User: My target is a bacterial (S)-ureidoglycine aminohydrolase cupin domain-containing protein: MNIDAVTTVDTVHTFRVVPDPDSYTSVSSEWAEEEFRAFELDNGSLGGLWRGKPGSVYFERWPYTEMCVIINGHIAIEDSDGGRRDFRTGDAFVIPEGFRGTWVTVTPTEKYFVGVATGSSLT

The starting binder is an antibody Fv: VH: QVQLVQSGAEVKKPGASVKVSCKASGYGYILPSINWVRQAPGQGLEWMGEIIFVKDKAYYDEKFQGRVTMTRDTSISTAYMELSRLRSDDTAVYYCARNIFFGTRNFNYWGQGTTVTVSS VL: DIQMTQSPSFLSASVGDRVTITCRASQSIDKHLAWYQQKPEKAPKRLIYKASSLQSGVPSRFSGSGSGTEFTLTISSLQPEDFATYYCQQYEDRPLTFGQGTKLEIK

Folding the sequences together gives this model.
């Protein structure tokens, strides 16, 4: 394995995925997103670049522990008790697996992300 | 480890219905969807449809529309495929299949297959 | 609907040969293409996804290439255990579709 295996995380050197909105419990009518996956591991972990337009998506249960770094834009995380935190360009944060809440894309946003699956043993 | 375990073989007469189950186990992770693929003896793979777990919404290939119903029971992580008005050319192995990743529709996990034989 | 045309339908080759199987999509599917190996009486096994990414545990003699409408699966040095039927599958759009299959026999 040589240096060509080192992958630039951008829109051309990655694998584009557009999740079906029907795969979510609830999404706003204008929800639009795309992922550019740089890696996918057999245990369910993944990561890459994400782009989204203003809108929201509700998760009954966040599917993995997710680290996000906002490249540009503005998002908010809302819980079920009225709590809200906003994250903007340059912010980094972690959403734990199982979190019940809403991702709000406030302005057009681009982020790096890594989802770490916390499943049981692989043995 | 992720597993898909299907119900056992079925022998049916023309005109009957068959319902195949597919139970998922492994990670404590909500299934995004289950796809159904069949294979007649000596033939290729044929996608039949997909059942979305969070919304109880199914998508079917047009050739099965009106004869197939795909459902799920989220409390036991089980998908079902029911095919009605069976004909002899419905004799096939029926597979359930999934991807571990949200938004990806290729299949890294497959059930063992369920043989359905339709004969008079 | 996106049609997948696979060729050849049947291939006979000797142990050690390099074999190539092709798959053509009726419209661009970017790199949303998977390859499966199926042995008799067994469920299919994913070999390749994202057109060129090798599934963990699959021997390095298998490789995939292509994007858009034309894709290839290559076995660089055929082994006796590679006797199987091979399918491509697009996952760009529903309905999901497979190629017709390539039955590989070893002389």
């Amino acid at each position: 394995m040589n240096i060509d295996a080192v992958t630039t995380v951008d829109t051309v050197h990655t694998f584009r995925v557009v999740p079906d909105p029907d795969s979510y419990t609830s999404v706003s009518s204008e929800w639009a997103e795309e992922e550019f996956r740089a890696f996918e591991l057999d245990n369910g972990s993944l990561g890459g670049l994400w782009r989204g337009k203003p809108g929201s998506v509700y998760f009954e249960r966040w599917p993995y522990t997710e680290m996000c770094v906002i490249i540009n834009g503005h998002i908010a995380i809302e819980d079920s008790d009225g709590g809200r935190r906003d994250f903007r360009t340059g912010d980094a944060f972690v959403i734990p697996e199982g979190f019940r809440g809403t991702w709000v894309t406030v302005t057009p946003t681009e982020k790096y992300f890594v989802g770490v699956a916390t499943g049981s043993s692989l043995t | 480890q992720v597993q898909l375990v299907q119900s056992g073989a079925e022998v049916k007469k023309p005109g009957a219905s068959v319902k195949v189950s597919c139970k998922a186990s492994g990670y404590g992770y909500i299934l995004p969807s289950i796809n159904w693929v069949r294979q007649a003896p000596g033939q290729g793979l044929e996608w039949m449809g997909e059942i979305i777990f969070v919304k109880d919404k199914a998508y079917y290939d047009e050739k099965f529309q009106g004869r197939v119903t795909m459902t799920r029971d989220t409390s036991i992580s089980t998908a079902y495929m029911e095919l009605s008005r069976l004909r002899s050319d419905d004799t096939a192995v029926y597979y359930c299949a999934r991807n571990i990743f949200f938004g990806t529709r290729n299949f890294n996990y497959w059930g063992q297959g369920t043989t359905v034989t339709v004969s008079s | 609907d996106i049609q997948m045309t696979q060729s050849p339908s049947f291939l006979s080759a000797s142990v050690g040969d390099r074999v190539t199987i092709t798959c053509r999509a009726s419209q661009s599917i970017d790199k949303h293409l998977a390859w499966y190996q199926q042995k008799p009486e067994k469920a299919p096994k994913r070999l390749i996804y994202k057109a060129s990414s090798l599934q963990s545990g699959v021997p390095s003699r298998f490789s995939g290439s292509g994007s858009g409408t034309e894709f290839t699966l290559t076995i660089s040095s055929l082994q006796p255990e590679d006797f199987a039927t091979y399918y491509c599958q697009q996952y760009e759009d529903r309905p999901l579709t497979f190629g017709q299959g390539t039955k590989l026999e070893i002389k």

How does it sit on the target?

Model: All structures and binding effects here are computed, not measured. With each chain numbered sequentially, heavy Phe101 in CDR-H3 rests against target Glu40, Gly44 and Leu46, and heavy Phe102 against target Pro19, Ser23 and Tyr24. Heavy Arg105 and light Arg94 form salt bridges with target Asp20, as heavy Lys55 and Lys57 do with target Asp22. Light His32 and Lys50 meet target Phe15.

User: How does light Tyr49→His/Arg94→Asn look for binding?

Model: Very poor; predicted binding deteriorates sharply. Light Tyr49, in the framework, only grazes target Glu40, while light Arg94 in CDR-L3 pairs with target Asp20. Losing that charge pair is a plausible cause, but the mutant cannot be placed reliably, so its contacts are unknown. The starting design remains the incumbent.

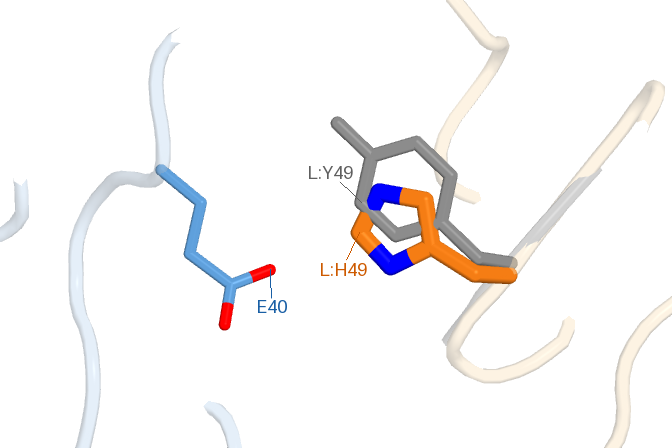
Light Tyr49→His is overlaid on the earlier pose beside target Glu40, with the old side chain gray, the new one orange and the target blue. Dashes in these pictures mark polar contacts in a single prediction; only those that persist from model to model count as bonds in the text.

User: Rate heavy Phe101→Leu/light His32→Tyr as positive, negative, or null for affinity.

Model: Positive, by prediction, and this mutant becomes the incumbent. Heavy Leu101 covers target Glu40, Gly44 and Leu46 with less bulk than the ring. Light Tyr32 in CDR-L1 stays against target Phe15 and adds a hydrogen bond to the backbone of target Arg16. Elsewhere, heavy Ile100 gains contact with target Asn43, and light Ser56 loses its hydrogen bond to target Asp42. Either edit could supply the gain.

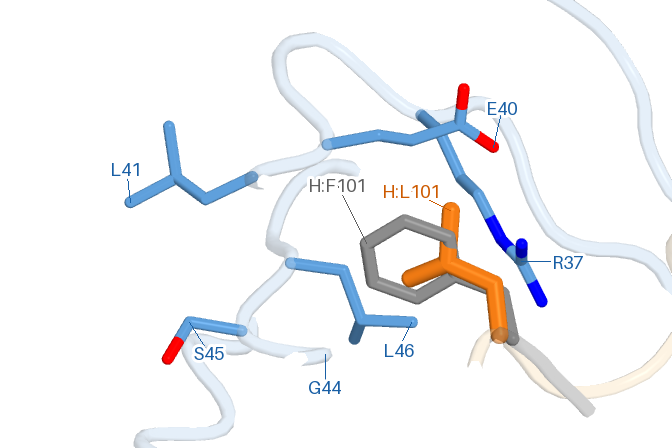
Heavy Phe101→Leu is shown with target Glu40, Gly44 and Leu46.

User: Does heavy Tyr29→Asp/Leu101→Phe weaken or strengthen the association?

Model: It is predicted to weaken it, so the incumbent stays. Heavy Tyr29 in CDR-H1 brushes target Arg61, Ser120 and Leu122, and aspartate keeps only the first. Restored heavy Phe101 retains the leucine's partners and adds target Ser45, but light Lys50 loses a salt bridge to target Glu40. The larger ring may disturb that pairing.

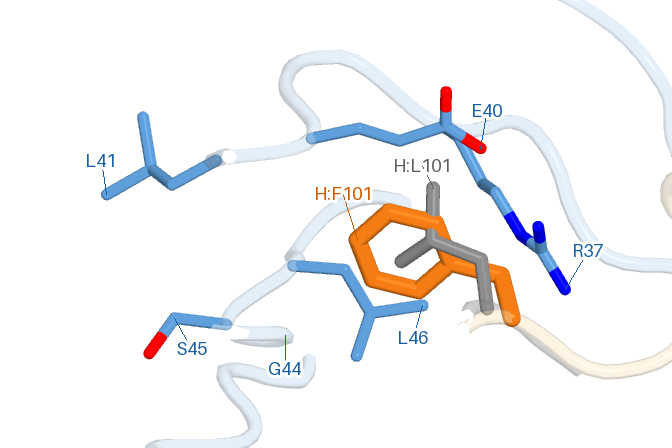
Heavy Leu101→Phe appears among target Glu40, Gly44, Ser45 and Leu46.

User: Heavy Leu101→Asp/Phe102→Trp: good idea or bad idea for binding?

Model: Bad idea; predicted binding drops steeply, and neither edit is kept. In the incumbent, heavy Leu101 lies against target Glu40 and Leu46, and heavy Phe102 makes a backbone hydrogen bond to target Arg37. No dependable pose emerges for the mutant, so repulsion from target Glu40 and crowding by tryptophan are only guesses.

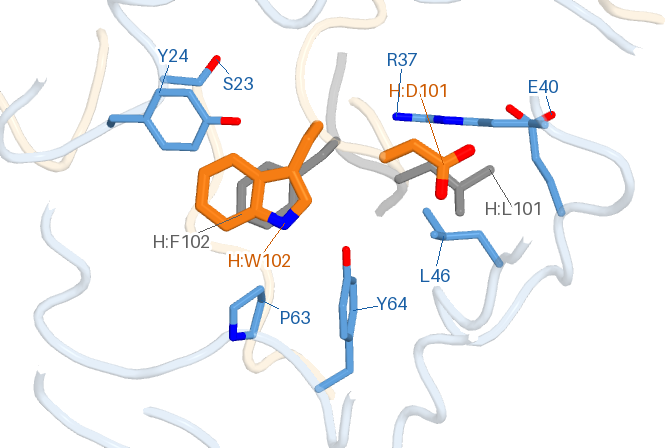
Heavy Leu101→Asp/Phe102→Trp is drawn with target Tyr24, Arg37, Glu40, Leu46 and Tyr64.

User: Suppose light Lys31→Ser/Gln55→Asn were introduced. What would happen to binding?

Model: It would be expected to weaken, so the incumbent stands. Light position 31 in CDR-L1 skims target Phe15 either way, and shortening light Gln55 in CDR-L2 removes a faint touch on target Asp42. Farther off, heavy Lys57 loses its salt bridge to target Asp22 while light Arg94 gains one. The small local changes do not clearly explain the loss.

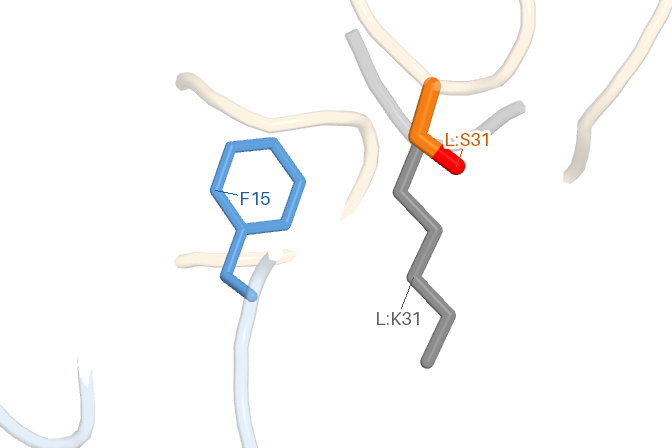
Light Lys31→Ser is shown near target Phe15.

User: How does heavy Ile30→Val/Arg105→Ile look?

Model: Poor; modelled binding deteriorates, and both edits are dropped. Heavy Ile30 in CDR-H1 leans on target Arg61, which the shorter valine hardly reaches. Isoleucine at heavy 105 in CDR-H3 gives up the salt bridge to target Asp20 and finds no lasting partner. Either loss could matter.

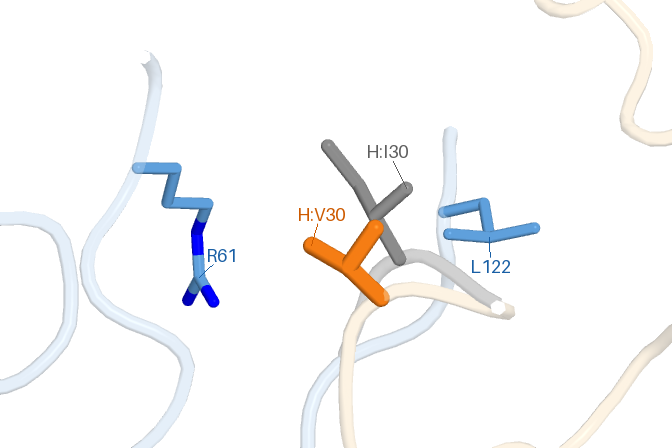
Heavy Ile30→Val appears beside target Arg61 and Leu122.

User: Rate heavy Tyr29→Asp/light Tyr32→Phe as positive, negative, or null.

Model: Null, as computed, leaving the incumbent in place. Heavy position 29 makes only glancing contacts before and after. Light Phe32 still meets target Phe15 but lacks the hydroxyl that bonds to the target Arg16 backbone, so that bond seems dispensable. With heavy Asp29 tolerated here, heavy Phe101 is the likelier cause of the earlier loss when those two came together.

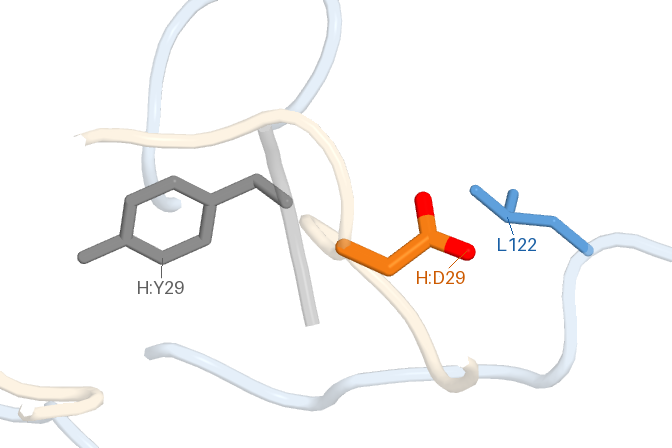
Heavy Tyr29→Asp is shown near target Leu122, with the old binder overlaid on the new pose.

User: Does heavy Tyr29→Phe weaken or strengthen the association?

Model: It does neither in the predictions, and is not carried forward. Where tyrosine brushes target Arg61, Ser120 and Leu122, phenylalanine settles against target Gly44, Pro63, Tyr64 and Ala117. Closer packing at this position brings no evident benefit.

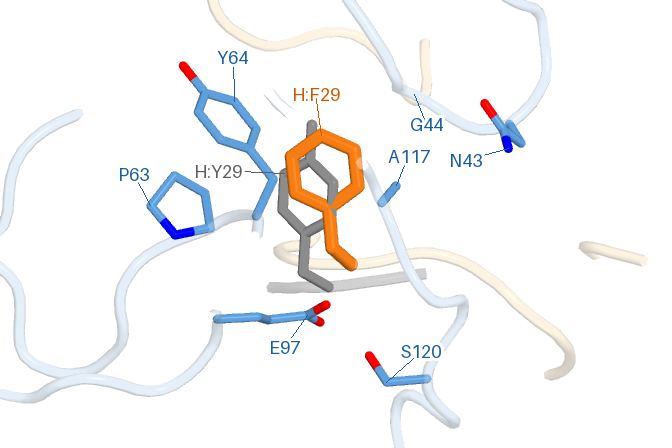
Heavy Tyr29→Phe is drawn with target Gly44, Pro63, Tyr64 and Ala117.

User: Light Tyr91→Phe: good idea or bad idea?

Model: Good idea; predicted affinity rises, making this the incumbent. Light Tyr91 in CDR-L3 scarcely reaches target Phe15, whereas phenylalanine packs against it. Removing the hydroxyl probably lets the two hydrophobic rings fit together better. The gain comes even though heavy Leu101 loses contact with target Leu46.

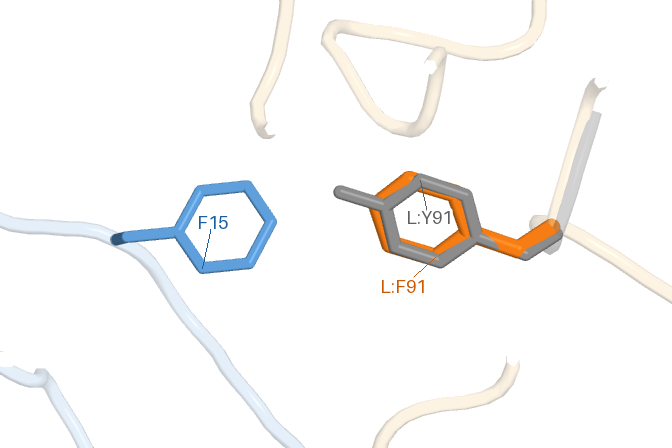
Light Tyr91→Phe appears next to target Phe15.

User: Suppose heavy Tyr59→Ile/Ile100→Tyr were introduced. What would happen?

Model: Binding would be expected to weaken, so neither edit stays. Heavy Tyr59 in CDR-H2 hydrogen-bonds to target Asp22, which an isoleucine side chain cannot do, although heavy Ile52 now touches that aspartate. At heavy 100 in CDR-H3, tyrosine shifts the contact from target Asn43 and Gly44 to Asp42 and Asn43. The lost bond or the added bulk could be responsible.

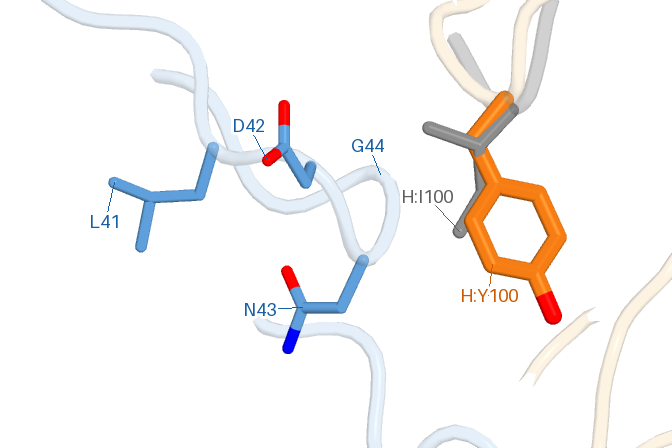
Heavy Ile100→Tyr is shown along target Leu41, Asp42, Asn43 and Gly44.

User: How does light Arg94→Thr look for binding?

Model: Poor; predicted binding deteriorates, and the incumbent holds. Arginine forms a salt bridge with target Asp20, while the short, neutral threonine makes no stable target contact. As a lone edit, it points to that charge pair as a contributor.

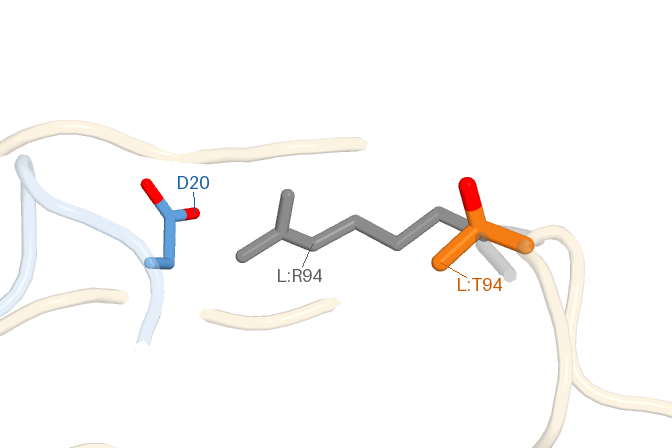
Light Arg94→Thr is drawn with target Asp20.

User: Rate heavy Asp56→Gly/Phe102→Tyr as positive, negative, or null.

Model: Positive, by prediction, and both edits enter the incumbent. Heavy position 56 in CDR-H2 has no persistent target contact in either form. Heavy Tyr102 keeps target Pro19 and the backbone bond to target Arg37, but trades target Ser23 and Tyr24 for Glu35, Leu46 and Tyr64, hydrogen-bonding to the glutamate and the tyrosine. Heavy Tyr27 and Thr104 gain target Gly119 and Val17 respectively, while heavy Lys55 loses its salt bridge to target Asp22. The new hydroxyl is an attractive explanation, though this pair does not isolate it.

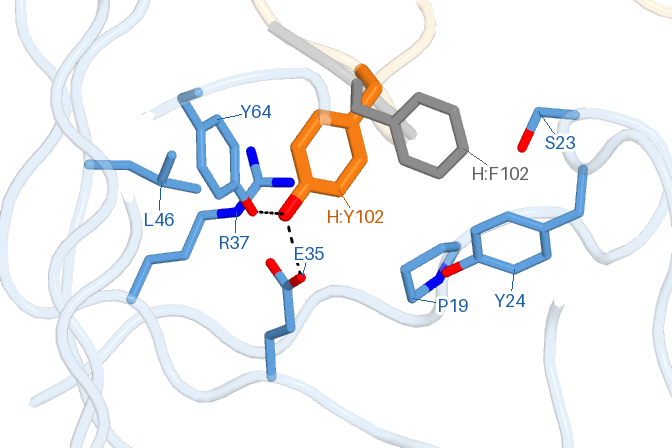
Heavy Phe102→Tyr appears among target Pro19, Glu35, Arg37, Leu46 and Tyr64.

User: Does heavy Tyr102→Phe alone weaken or strengthen the association?

Model: It weakens it in the model, so tyrosine stays. The ring returns to target Ser23 and Tyr24, and the hydrogen bonds to target Glu35 and Tyr64 vanish. Because heavy Gly56 is still present, this isolates the hydroxyl, which probably anchors the ring between those polar partners.

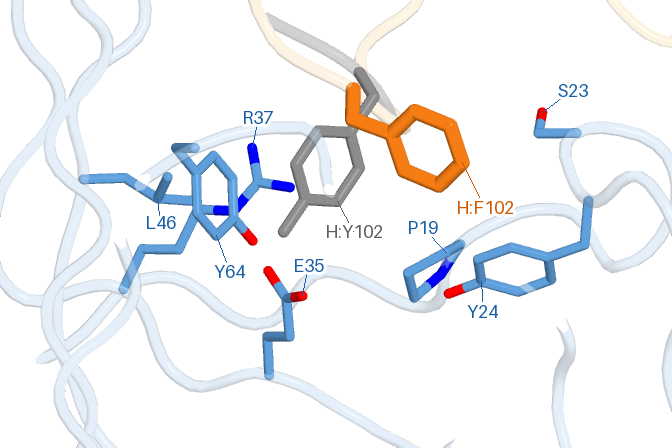
Heavy Tyr102→Phe is shown with target Ser23, Tyr24, Glu35 and Tyr64.

User: Heavy Tyr27→Asn/Tyr29→Val: good idea or bad idea?

Model: Neither, really. Predicted binding holds steady, and the incumbent is unchanged. Heavy Tyr27 rests on target Gly119, which asparagine only grazes, and heavy position 29 moves from target Pro63 and Tyr64 to Gly44. Both CDR-H1 rings can go at little cost, suggesting that this edge contributes little.

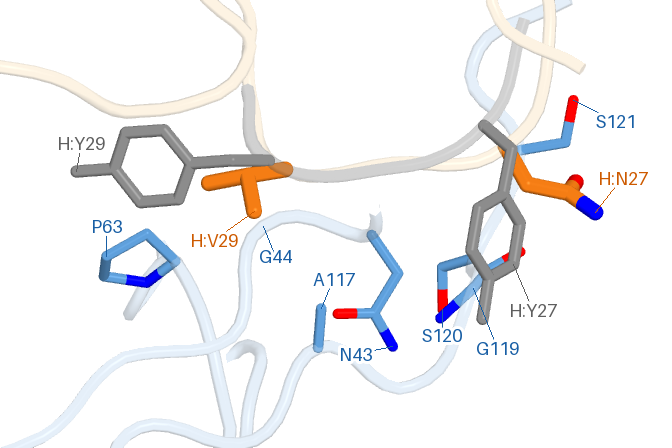
Heavy Tyr27→Asn/Tyr29→Val is drawn with target Gly44, Pro63, Gly119 and Ser120.

User: Suppose heavy Lys57→Arg/Tyr102→Lys were introduced. What would happen?

Model: Modelled binding would weaken, so the incumbent remains. Heavy Arg57 in CDR-H2 preserves the salt bridge to target Asp22 but not the close packing. Heavy Lys102 touches target Pro19 and Tyr24 and keeps the backbone bond to target Arg37, yet bonds to neither target Glu35 nor Tyr64. That resembles the phenylalanine result, though both edits may contribute.

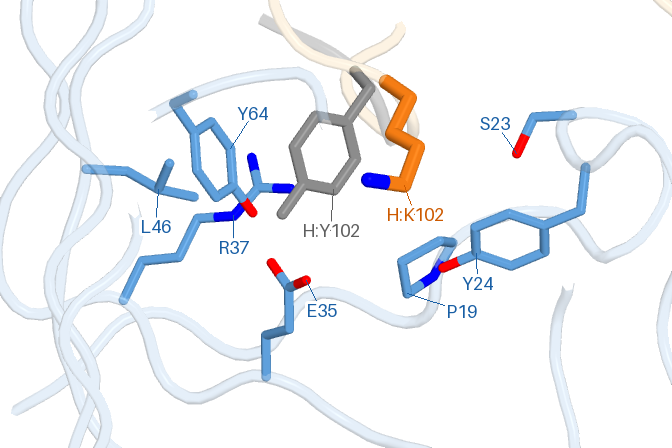
Heavy Tyr102→Lys appears with target Pro19, Tyr24, Glu35, Arg37 and Tyr64.

User: How does heavy Ile100→Arg/Arg105→His look?

Model: Very poor; computed binding falls a long way, and the mutant is set aside. Heavy Arg100 keeps the isoleucine's contact with target Gly44 and adds a hydrogen bond to the target Asn43 backbone. However, heavy His105, shorter and mostly uncharged, loses the salt bridge to target Asp20, and heavy Tyr102 comes away from target Leu46. The new bond apparently cannot compensate, and arginine may itself fit poorly at heavy 100.

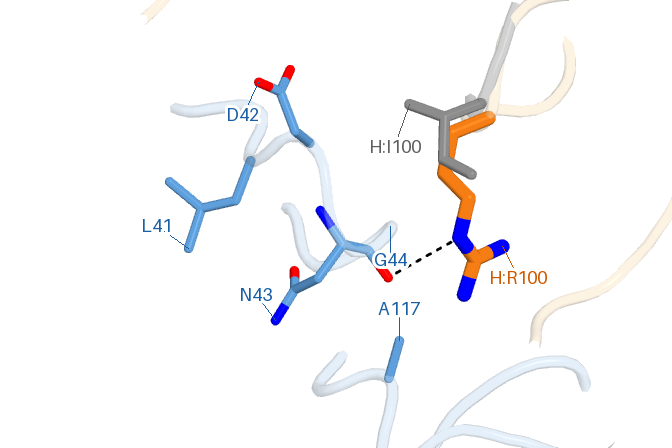
Heavy Ile100→Arg is shown beside target Asp42, Asn43 and Gly44.

User: Rate heavy Ile100→His/Leu101→Asn as positive, negative, or null.

Model: Strongly negative, by prediction, so neither edit is adopted. Heavy His100 keeps target Gly44 and adds hydrogen bonds to the backbone of target Asp42 and Asn43. Heavy Asn101 bonds to the target Leu41 backbone but gives up target Leu46, while heavy Tyr102 loses its hold on target Glu35. Burying polar groups here may cost more in lost hydration than the new bonds return.

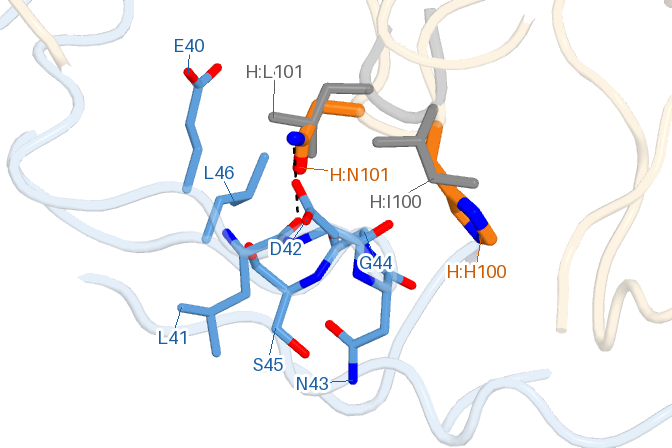
Heavy Ile100→His/Leu101→Asn is drawn with target Leu41, Asp42, Asn43, Gly44 and Leu46.

User: Which design comes out best overall?

Model: The incumbent carrying heavy Asp56→Gly/Phe101→Leu/Phe102→Tyr and light His32→Tyr/Tyr91→Phe. It is predicted to bind far better than the start, with a confidently modelled interface.

Its sequence is: VH: QVQLVQSGAEVKKPGASVKVSCKASGYGYILPSINWVRQAPGQGLEWMGEIIFVKGKAYYDEKFQGRVTMTRDTSISTAYMELSRLRSDDTAVYYCARNILYGTRNFNYWGQGTTVTVSS VL: DIQMTQSPSFLSASVGDRVTITCRASQSIDKYLAWYQQKPEKAPKRLIYKASSLQSGVPSRFSGSGSGTEFTLTISSLQPEDFATYYCQQFEDRPLTFGQGTKLEIK

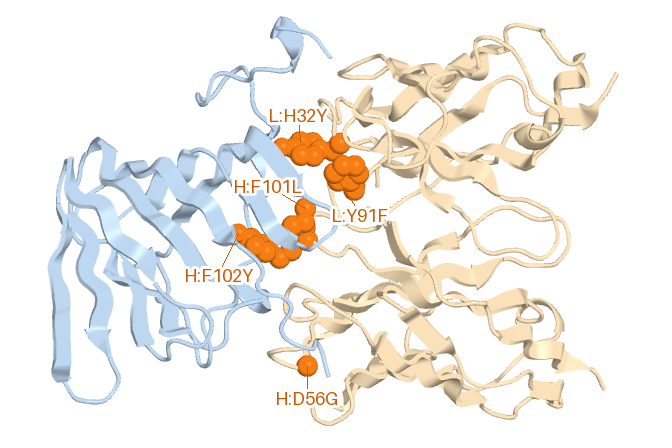
The final complex shows the target in pale blue and the binder in pale orange, with side chains changed from the start as orange spheres.

User: What does this target want from a binder?

Model: The predictions favor tyrosine at heavy 102, with its ring against target Pro19 and Leu46 and its hydroxyl reaching target Glu35 and Tyr64. Beside it they favor aliphatic side chains, heavy Ile100 and Leu101, around target Gly44, although that evidence comes from paired edits. Target Phe15 suits aromatic neighbors: phenylalanine at light 91, and tyrosine or apparently phenylalanine at light 32.

The target's acidic residues call for arginines at light 94 and probably heavy 105, facing target Asp20, with heavy Lys57 and Tyr59 plausibly worth keeping at target Asp22. Heavy 27 and 29 tolerate change. The predictions argue against removing the salt bridges to target Asp20, dropping the hydroxyl at heavy 102, or putting bulky, polar or charged residues at heavy 100 and 101, even when they add hydrogen bonds.